# Changing a minibinder against a lipocalin-like protein

The target is a lipocalin-like domain-containing protein from a Marinimicrobia bacterium, possibly just one domain of it. Its site consists of strands bearing aromatic and small polar side chains, bordered by loops and a short, charged helix.

Target sequence: MKLFTILFTLMMMSCTISNESVINGAWQYVSGNYKSDDSTTNITSDDVKSIKIYSNNHYSLITQFVSSDNFFAHSGLFNLDGESYTESFKIHKNTEKIGKSETFRYELNNNQLIISNDYMREVWEKIEE

Starting binder, 64 residues: MTKEEIKKLAEDVVKNGSKEAAEALVDYLDENGLTVDDIFRDNENKWLILQVAVIKARAARAAQ

Co-folded model of the target and the binder:
């Protein structure tokens, strides 16, 4: 009986930390690798500045190119389910995307968020207060 | 330059990483006072790739 109680308590303690809790806050773009037919493009924070903010089930993204007045932005809902990360667009620079969603794989720890699929891999870093 | 020719340049940059296509695209945009947004609308990744290629082609030209 005491052994089961100890094991149960340890299991409950490990379940108190969730990816939904870890992802909340602000993240900055570090780098991205983007694949097309015969080319691979590497983009870094030298090329673009981007901030993604997560709060509850909502996200917001703003991206600005270095040396340009040009912005890319979208926001909406996000969901984490197993290894899947889904963005559901409510506001988007490309209005045909509104009401649609995109799903990626993700890896997450306290300082790093990696979002990927077969054609791209992005690295984001937690912005510390 | 025709819309189809411009689209082909943009696709060559995105799909093949062509520096020659990026330089030709910069010439067209600058001659006409246009931005990438004026001539190209596609998924976010392709748009980002094209924007960076244009910026890098301008930077390489300025370094000569």
């Amino acid at each position: 009986m005491k052994l089961f109680t100890i094991l149960f308590t340890l299991m409950m303690m490990s379940c108190t930390i969730s990816n939904e809790s870890v992802i909340n806050g602000a993240w900055q773009y570090v780098s991205g690798n983007y694949k097309s037919d015969d080319s691979t493009t590497n983009i870094t924070s030298d090329d673009v500045k981007s901030i993604k903010i997560y709060s509850n089930n909502h996200y917001s993204l703003i991206t600005q190119f270095v040396s340009s007045d040009n912005f890319f932005a979208h926001s909406g809902l996000f969901n984490l389910d197993g290894e899947s990360y889904t963005e559901s667009f409510k506001i988007h620079k490309n209005t045909e995307k509104i009401g649609k969603s995109e799903t990626f794989r993700y890896e997450l720890n306290n300082n790093q968020l990696i979002i990927s699929n077969d054609y791209m891999r992005e690295v984001w870093e937690k912005i510390e207060e | 330059m025709t819309k189809e020719e411009i689209k082909k340049l943009a696709e060559d940059v995105v799909k093949n990483g062509s520096k020659e296509a990026a330089e030709a695209l910069v010439d067209y945009l600058d001659e006409n006072g246009l931005t990438v947004d004026d001539i190209f609308r596609d998924n976010e990744n392709k748009w980002l790739i094209l924007q960076v290629a244009v910026i890098k082609a301008r930077a390489a030209r300025a370094a000569q």

Every structure and outcome here is computed, and no binding has been measured.

At the outset, the binder's third helix lies against target Y34, F65 and F72. Its first helix meets target S36 and S39, and a loop reaches target K93, N94 and E96. Each round changes the incumbent, the best design so far.

## Round 1: A59V

What does a larger side chain do late in the binder's third helix?

Result: A59V gives a large predicted gain and joins the incumbent. Alanine has no steady contact, and valine only grazes target S67. Elsewhere, binder E44 gains a salt bridge to target K97 and binder N45 a hydrogen bond to the target K35 backbone, while the first helix loses backbone bonds. The benefit may come from this resettling.

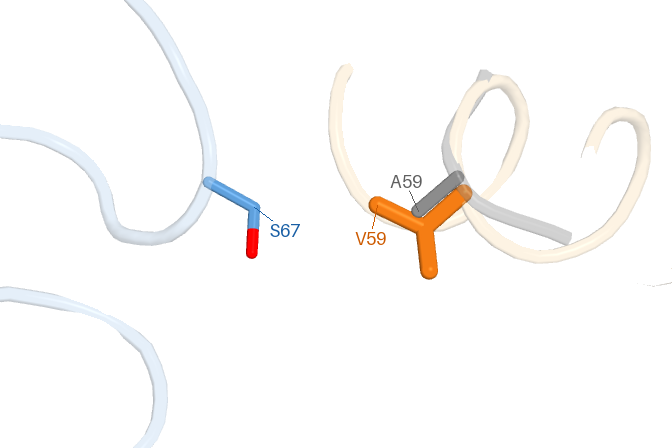
Close-up of A59V near target S67, with the old binder laid onto the new pose, the old side chain gray, the new one orange and target residues blue. Only one of the repeated predictions is pictured each time, with dashes for its possible hydrogen bonds; the text follows the consensus of the predictions, so the two can differ.

## Round 2: R41N

How does asparagine compare with arginine in the binder's loop?

Result: R41N falls far behind in the prediction. In the incumbent, arginine only brushes target N94, and asparagine makes no steady contact. So light a touch hardly explains the loss, though arginine's reach and charge may suit the nearby target E96.

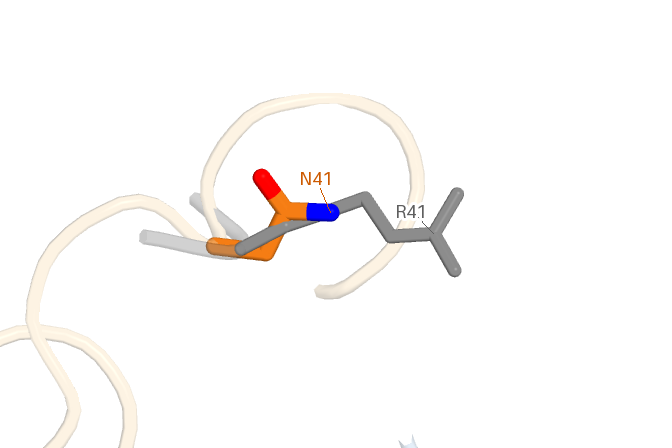
Close-up of R41N, with no target residue near enough to draw.

## Round 3: I49M and K56R

What follows from lengthening two side chains on the third helix?

Result: The pair is predicted to destabilize the complex. Isoleucine rests on target T41, and methionine adds target S36 and S39. Arginine keeps lysine's salt bridge to target D47 and also bonds to the target N42 backbone. However, binder Q51 and I55 lose contact with target N70 and S68, respectively. Neither change can be blamed alone.

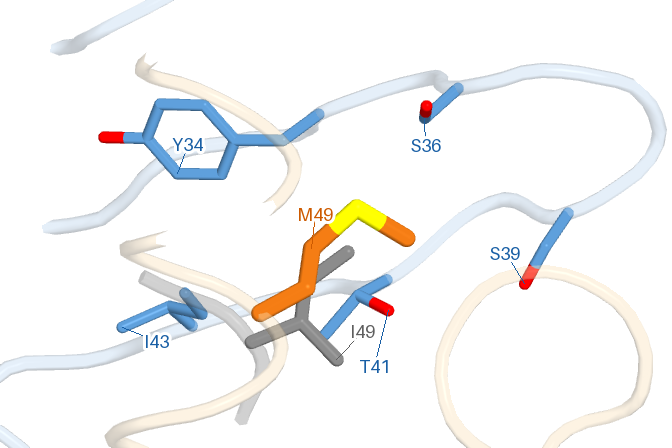
Close-up of I49M with target Y34, S36, S39, T41 and I43.

## Round 4: D37N

What happens when this binder loop residue loses its charge?

Result: D37N leaves the prediction about level, and the incumbent stays. The salt bridge to target K93 disappears, and asparagine makes no steady contact. Binder E44 switches its salt bridge from target K97 to K93, which may compensate.

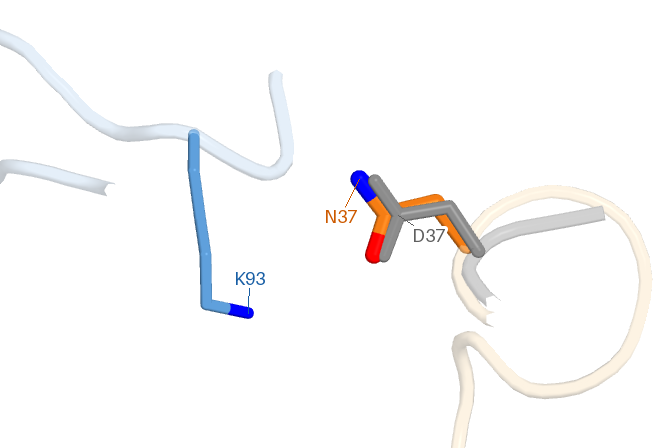
Close-up of D37N with target K93.

## Round 5: V14I and E44S

How does a larger first-helix residue fare alongside a smaller third-helix one?

Result: Together they bring a predicted loss. Valine skims target S36, S39 and T41, whereas isoleucine makes a backbone hydrogen bond to S39. Serine gives up glutamate's salt bridge to target K97, along with its proximity to the like-charged target E102. The missing bridge is a plausible cause, but the changes are not tested separately.

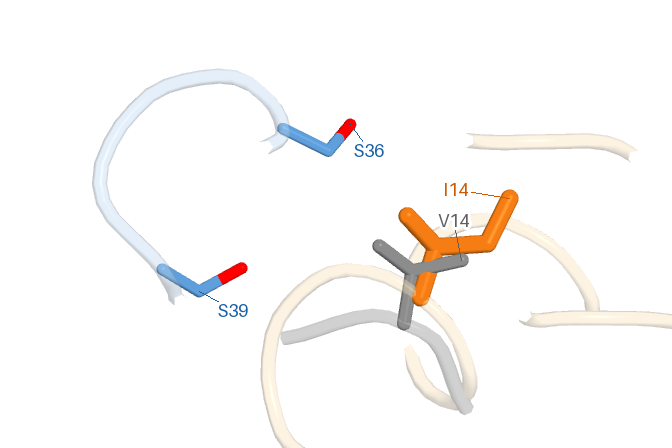
Close-up of V14I with target S36 and S39.

## Round 6: N45S

What does a shorter polar side chain do here on the third helix?

Result: N45S is predicted to destabilize the complex greatly. Asparagine lies against target Y34 and hydrogen-bonds to the backbones of target K35 and Y119. Serine merely brushes target Y34 and M120, and binder E44 loses its bridge to target K97. Asparagine's longer amide seems suited to reaching both backbone partners.

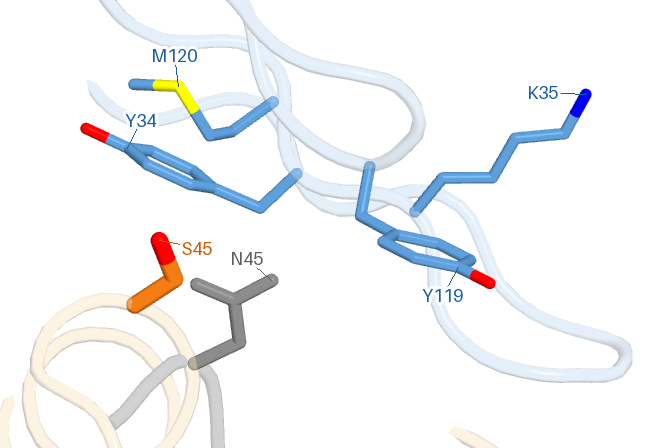
Close-up of N45S with target Y34, K35, Y119 and M120.

## Round 7: L48V

How does valine compare with leucine in the middle of the third helix?

Result: L48V brings a large predicted loss, and the binder can no longer be placed reliably. Leucine nestles among target Y34, I43 and F65. Valine is shorter and less favorable in helices, so it probably fills this hydrophobic patch poorly.

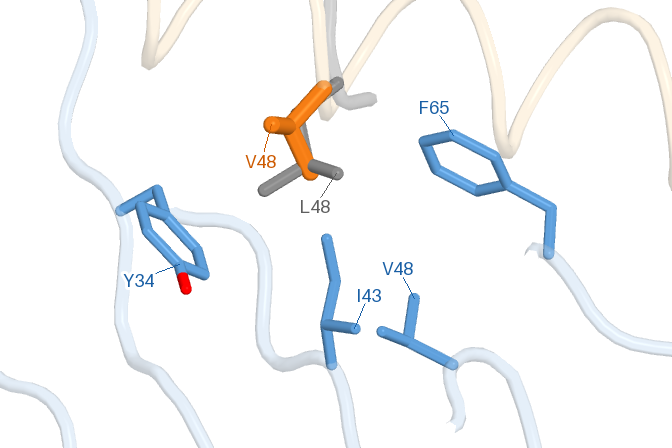
Close-up of L48V with target Y34, I43, V48 and F65.

## Round 8: I49Y

What about an aromatic ring at the next binder position?

Result: I49Y comes out far behind in the prediction, with no dependable binding pose. Isoleucine sits against target T41. Tyrosine may be too bulky for the space over these strands, although an uncertain structure cannot confirm that.

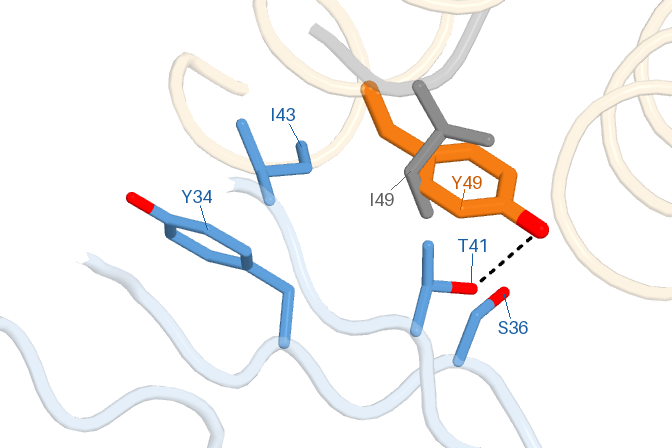
Close-up of I49Y with target Y34, S36, T41 and I43.

## Round 9: K15R

What does swapping one positive side chain for another do on the first helix?

Result: The prediction is essentially unchanged, and K15R is not kept. Lysine lightly touches target D37 and S39, while arginine forms salt bridges with target D37 and D38. Exposed ion pairs compete with water, which may be why they add so little.

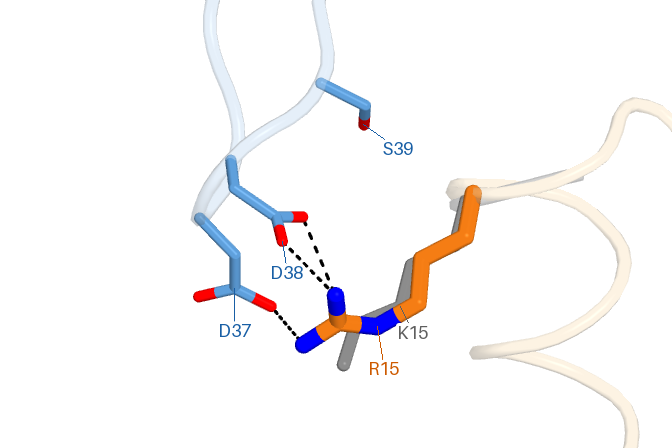
Close-up of K15R with target D37, D38 and S39.

## Round 10: D37L

How does a hydrophobic residue fare in place of the binder's loop aspartate?

Result: D37L is predicted to stabilize the complex and is carried forward. The salt bridge to target K93 gives way to packing against target K93 and N94, and binder V14 settles onto target S36 and D37. Since asparagine made no difference here, the gain likely reflects nonpolar contact, perhaps with the lysine's carbon chain, more than charge removal.

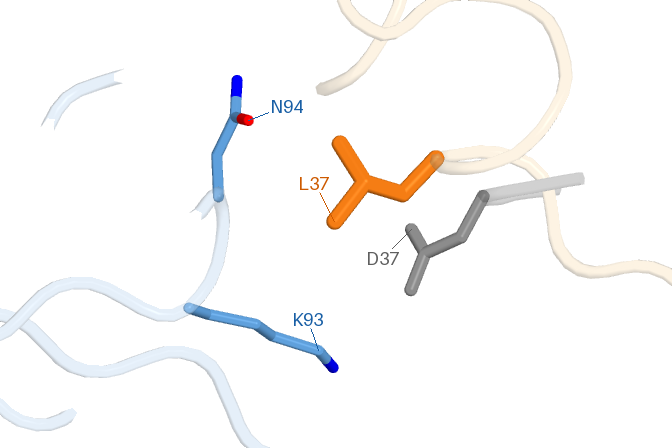
Close-up of D37L with target K93 and N94.

## Round 11: E20D and E23D

What comes of shortening two acidic side chains on the second helix?

Result: The pair comes out ahead in the prediction, and both join the incumbent. Neither position steadily touches the target before or after, and binder V52 loses its packing on target I43. The contacts do not explain this gain.

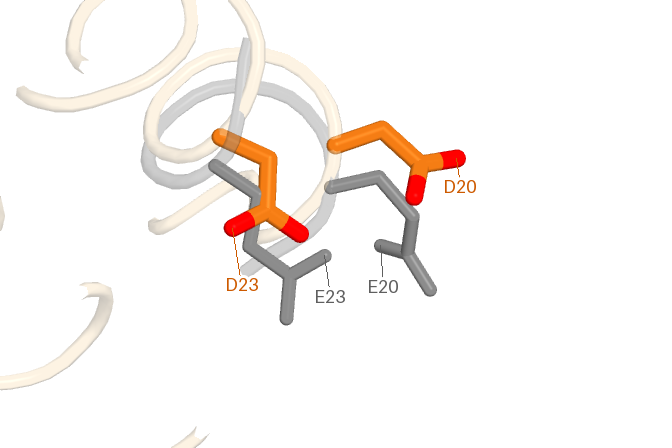
Close-up of E20D and E23D, with no target residue near enough to draw.

## Round 12: E11D and L37D

What do aspartates do in the first helix and the loop together?

Result: A predicted loss follows. Binder E11 only grazes target D37, whereas D11 sits close to that like charge. Binder position 37 trades its packing on target K93 and N94 for the K93 salt bridge, and binder V14 and K15 lose contacts. This round cannot separate the two effects.

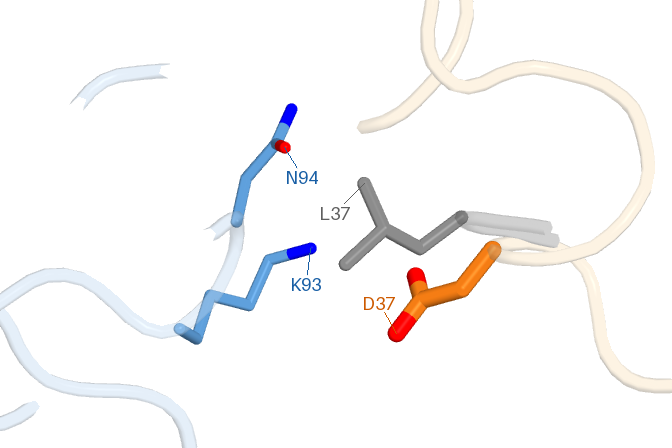
Close-up of L37D with target K93 and N94.

## Round 13: L37D

How does the loop change fare by itself?

Result: L37D alone gives a large predicted loss. The bridge to target K93 again replaces leucine's packing, and binder R41 loses its backbone bond to target N94. This supports a preference for nonpolar contact here and suggests that L37D could account for the previous round's loss.

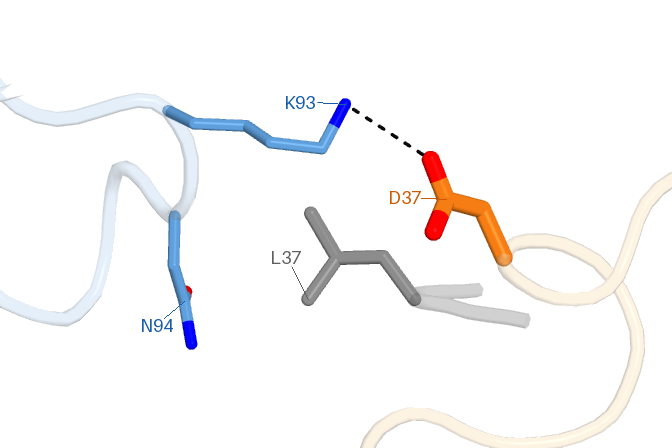
Close-up of L37D with target K93 and N94.

## Round 14: A22L and F40Y

What is the effect of enlarging one residue in the second helix and one in the loop?

Result: The design drops far behind in the prediction. Neither position has steady target contact in either form, yet binder V14 loses its hold on target S36 and S39. One or both changes may disturb the binder's own packing.

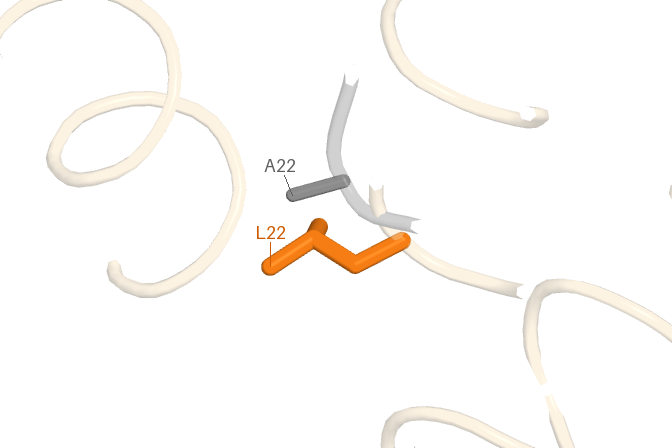
Close-up of A22L, with no target residue near enough to draw.

## Round 15: K7L

How does leucine compare with lysine early in the first helix?

Result: K7L is predicted to destabilize the complex. Lysine has no steady contact, and leucine just reaches target S36. Binder E11 and K15 gain hydrogen bonds to target S39, while binder V14 moves from target S36 and S39 to T41. The helix appears to settle less favorably.

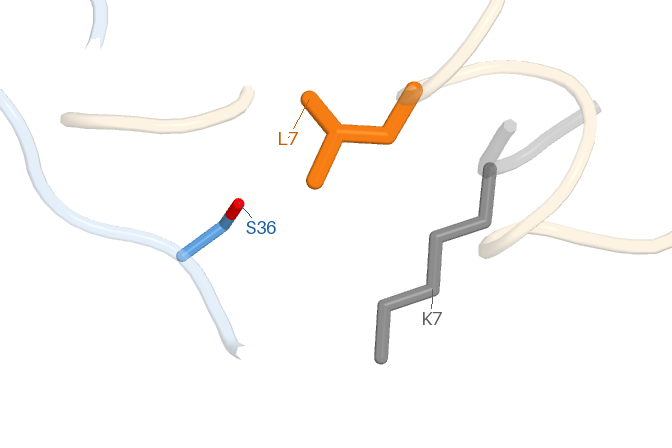
Close-up of K7L with target S36, the old binder laid onto the new pose.

## Round 16: D30E

What does a longer acidic side chain do on the second helix?

Result: D30E comes out behind in the prediction. Neither residue steadily contacts the target. Binder V14 leaves target S36 and binder V52 regains target I43, shifts that offer no clear explanation.

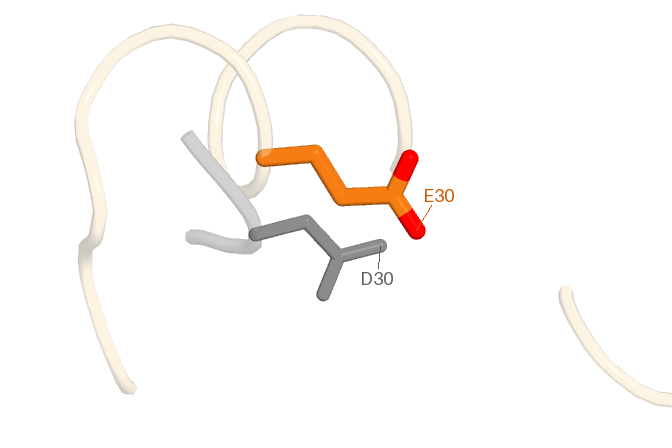
Close-up of D30E, with no target residue near enough to draw.

## Round 17: L34K

What happens when the binder's loop takes a positive charge here?

Result: The predicted loss is large, and the pose becomes uncertain. Leucine has no steady target contact, so it may instead support the binder's fold in a way that lysine cannot.

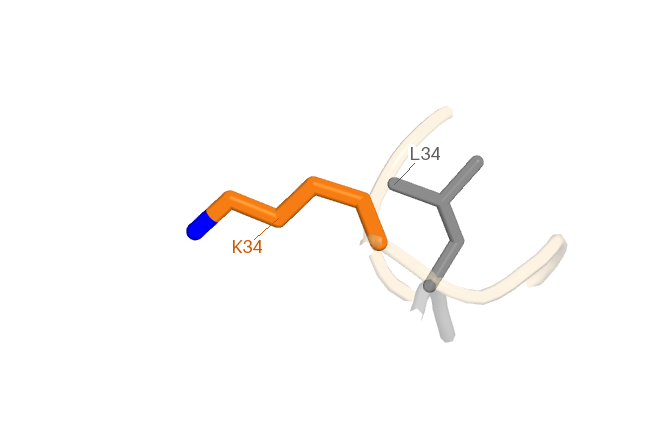
Close-up of L34K, the variant laid onto the earlier design's pose, with no target residue near enough to draw.

## Round 18: I6V

What does removing one carbon do near the start of the first helix?

Result: I6V makes no appreciable predicted difference, and the incumbent stays. Neither side chain steadily touches the target, and the binder seems to tolerate the trim.

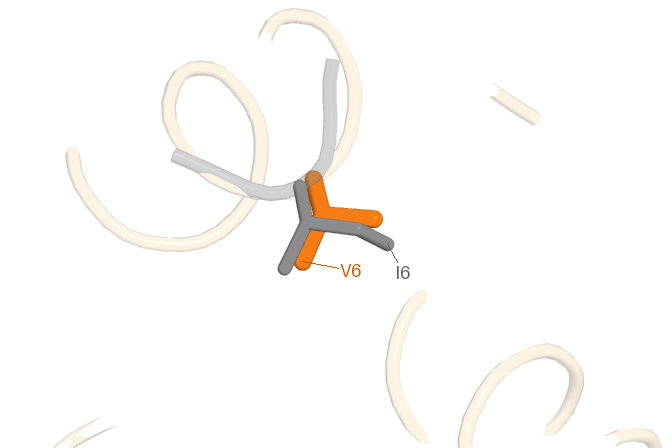
Close-up of I6V, with no target residue near enough to draw.

## The final design

The best design carries A59V, D37L, E20D and E23D. It comes out far ahead of the start in the prediction, with a confidently modelled interface.

Final sequence: MTKEEIKKLAEDVVKNGSKDAADALVDYLDENGLTVLDIFRDNENKWLILQVAVIKARVARAAQ

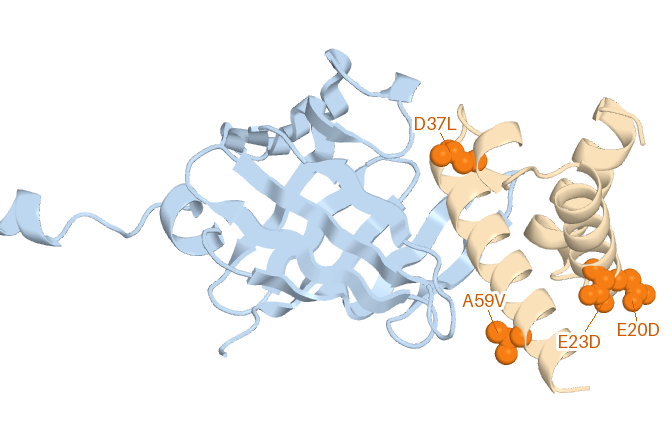
The whole final complex, with the target pale blue, the binder pale orange and side chains that differ from the start as orange spheres.

## What this target wants from a binder

The predictions favor a hydrophobic face on the third helix. Binder W47, L48, Q51, V52 and I55 surround target F65, with L48 also reaching target Y34 and I43. They favor leucine at binder position 48, isoleucine at 49, asparagine at 45 for its backbone hydrogen bonds, and valine at 59.

In the binder's loop, the predictions favor leucine at 37 against target K93 and N94, and arginine at 41 beside target N94 and E96. Binder V14 holds the first helix against target S36 and S39. Binder E44, K46 and K56 pair with target K97, D37 and D47, respectively, though their individual worth is untested. The aspartates at binder positions 20 and 23 are favored together, for unclear reasons.

The predictions argue against shortening binder residues 41, 45 or 48, placing tyrosine at 49, or restoring aspartate at 37. They also caution against assuming that an extra salt bridge helps, or that positions off the interface, such as binder L34, are free to change.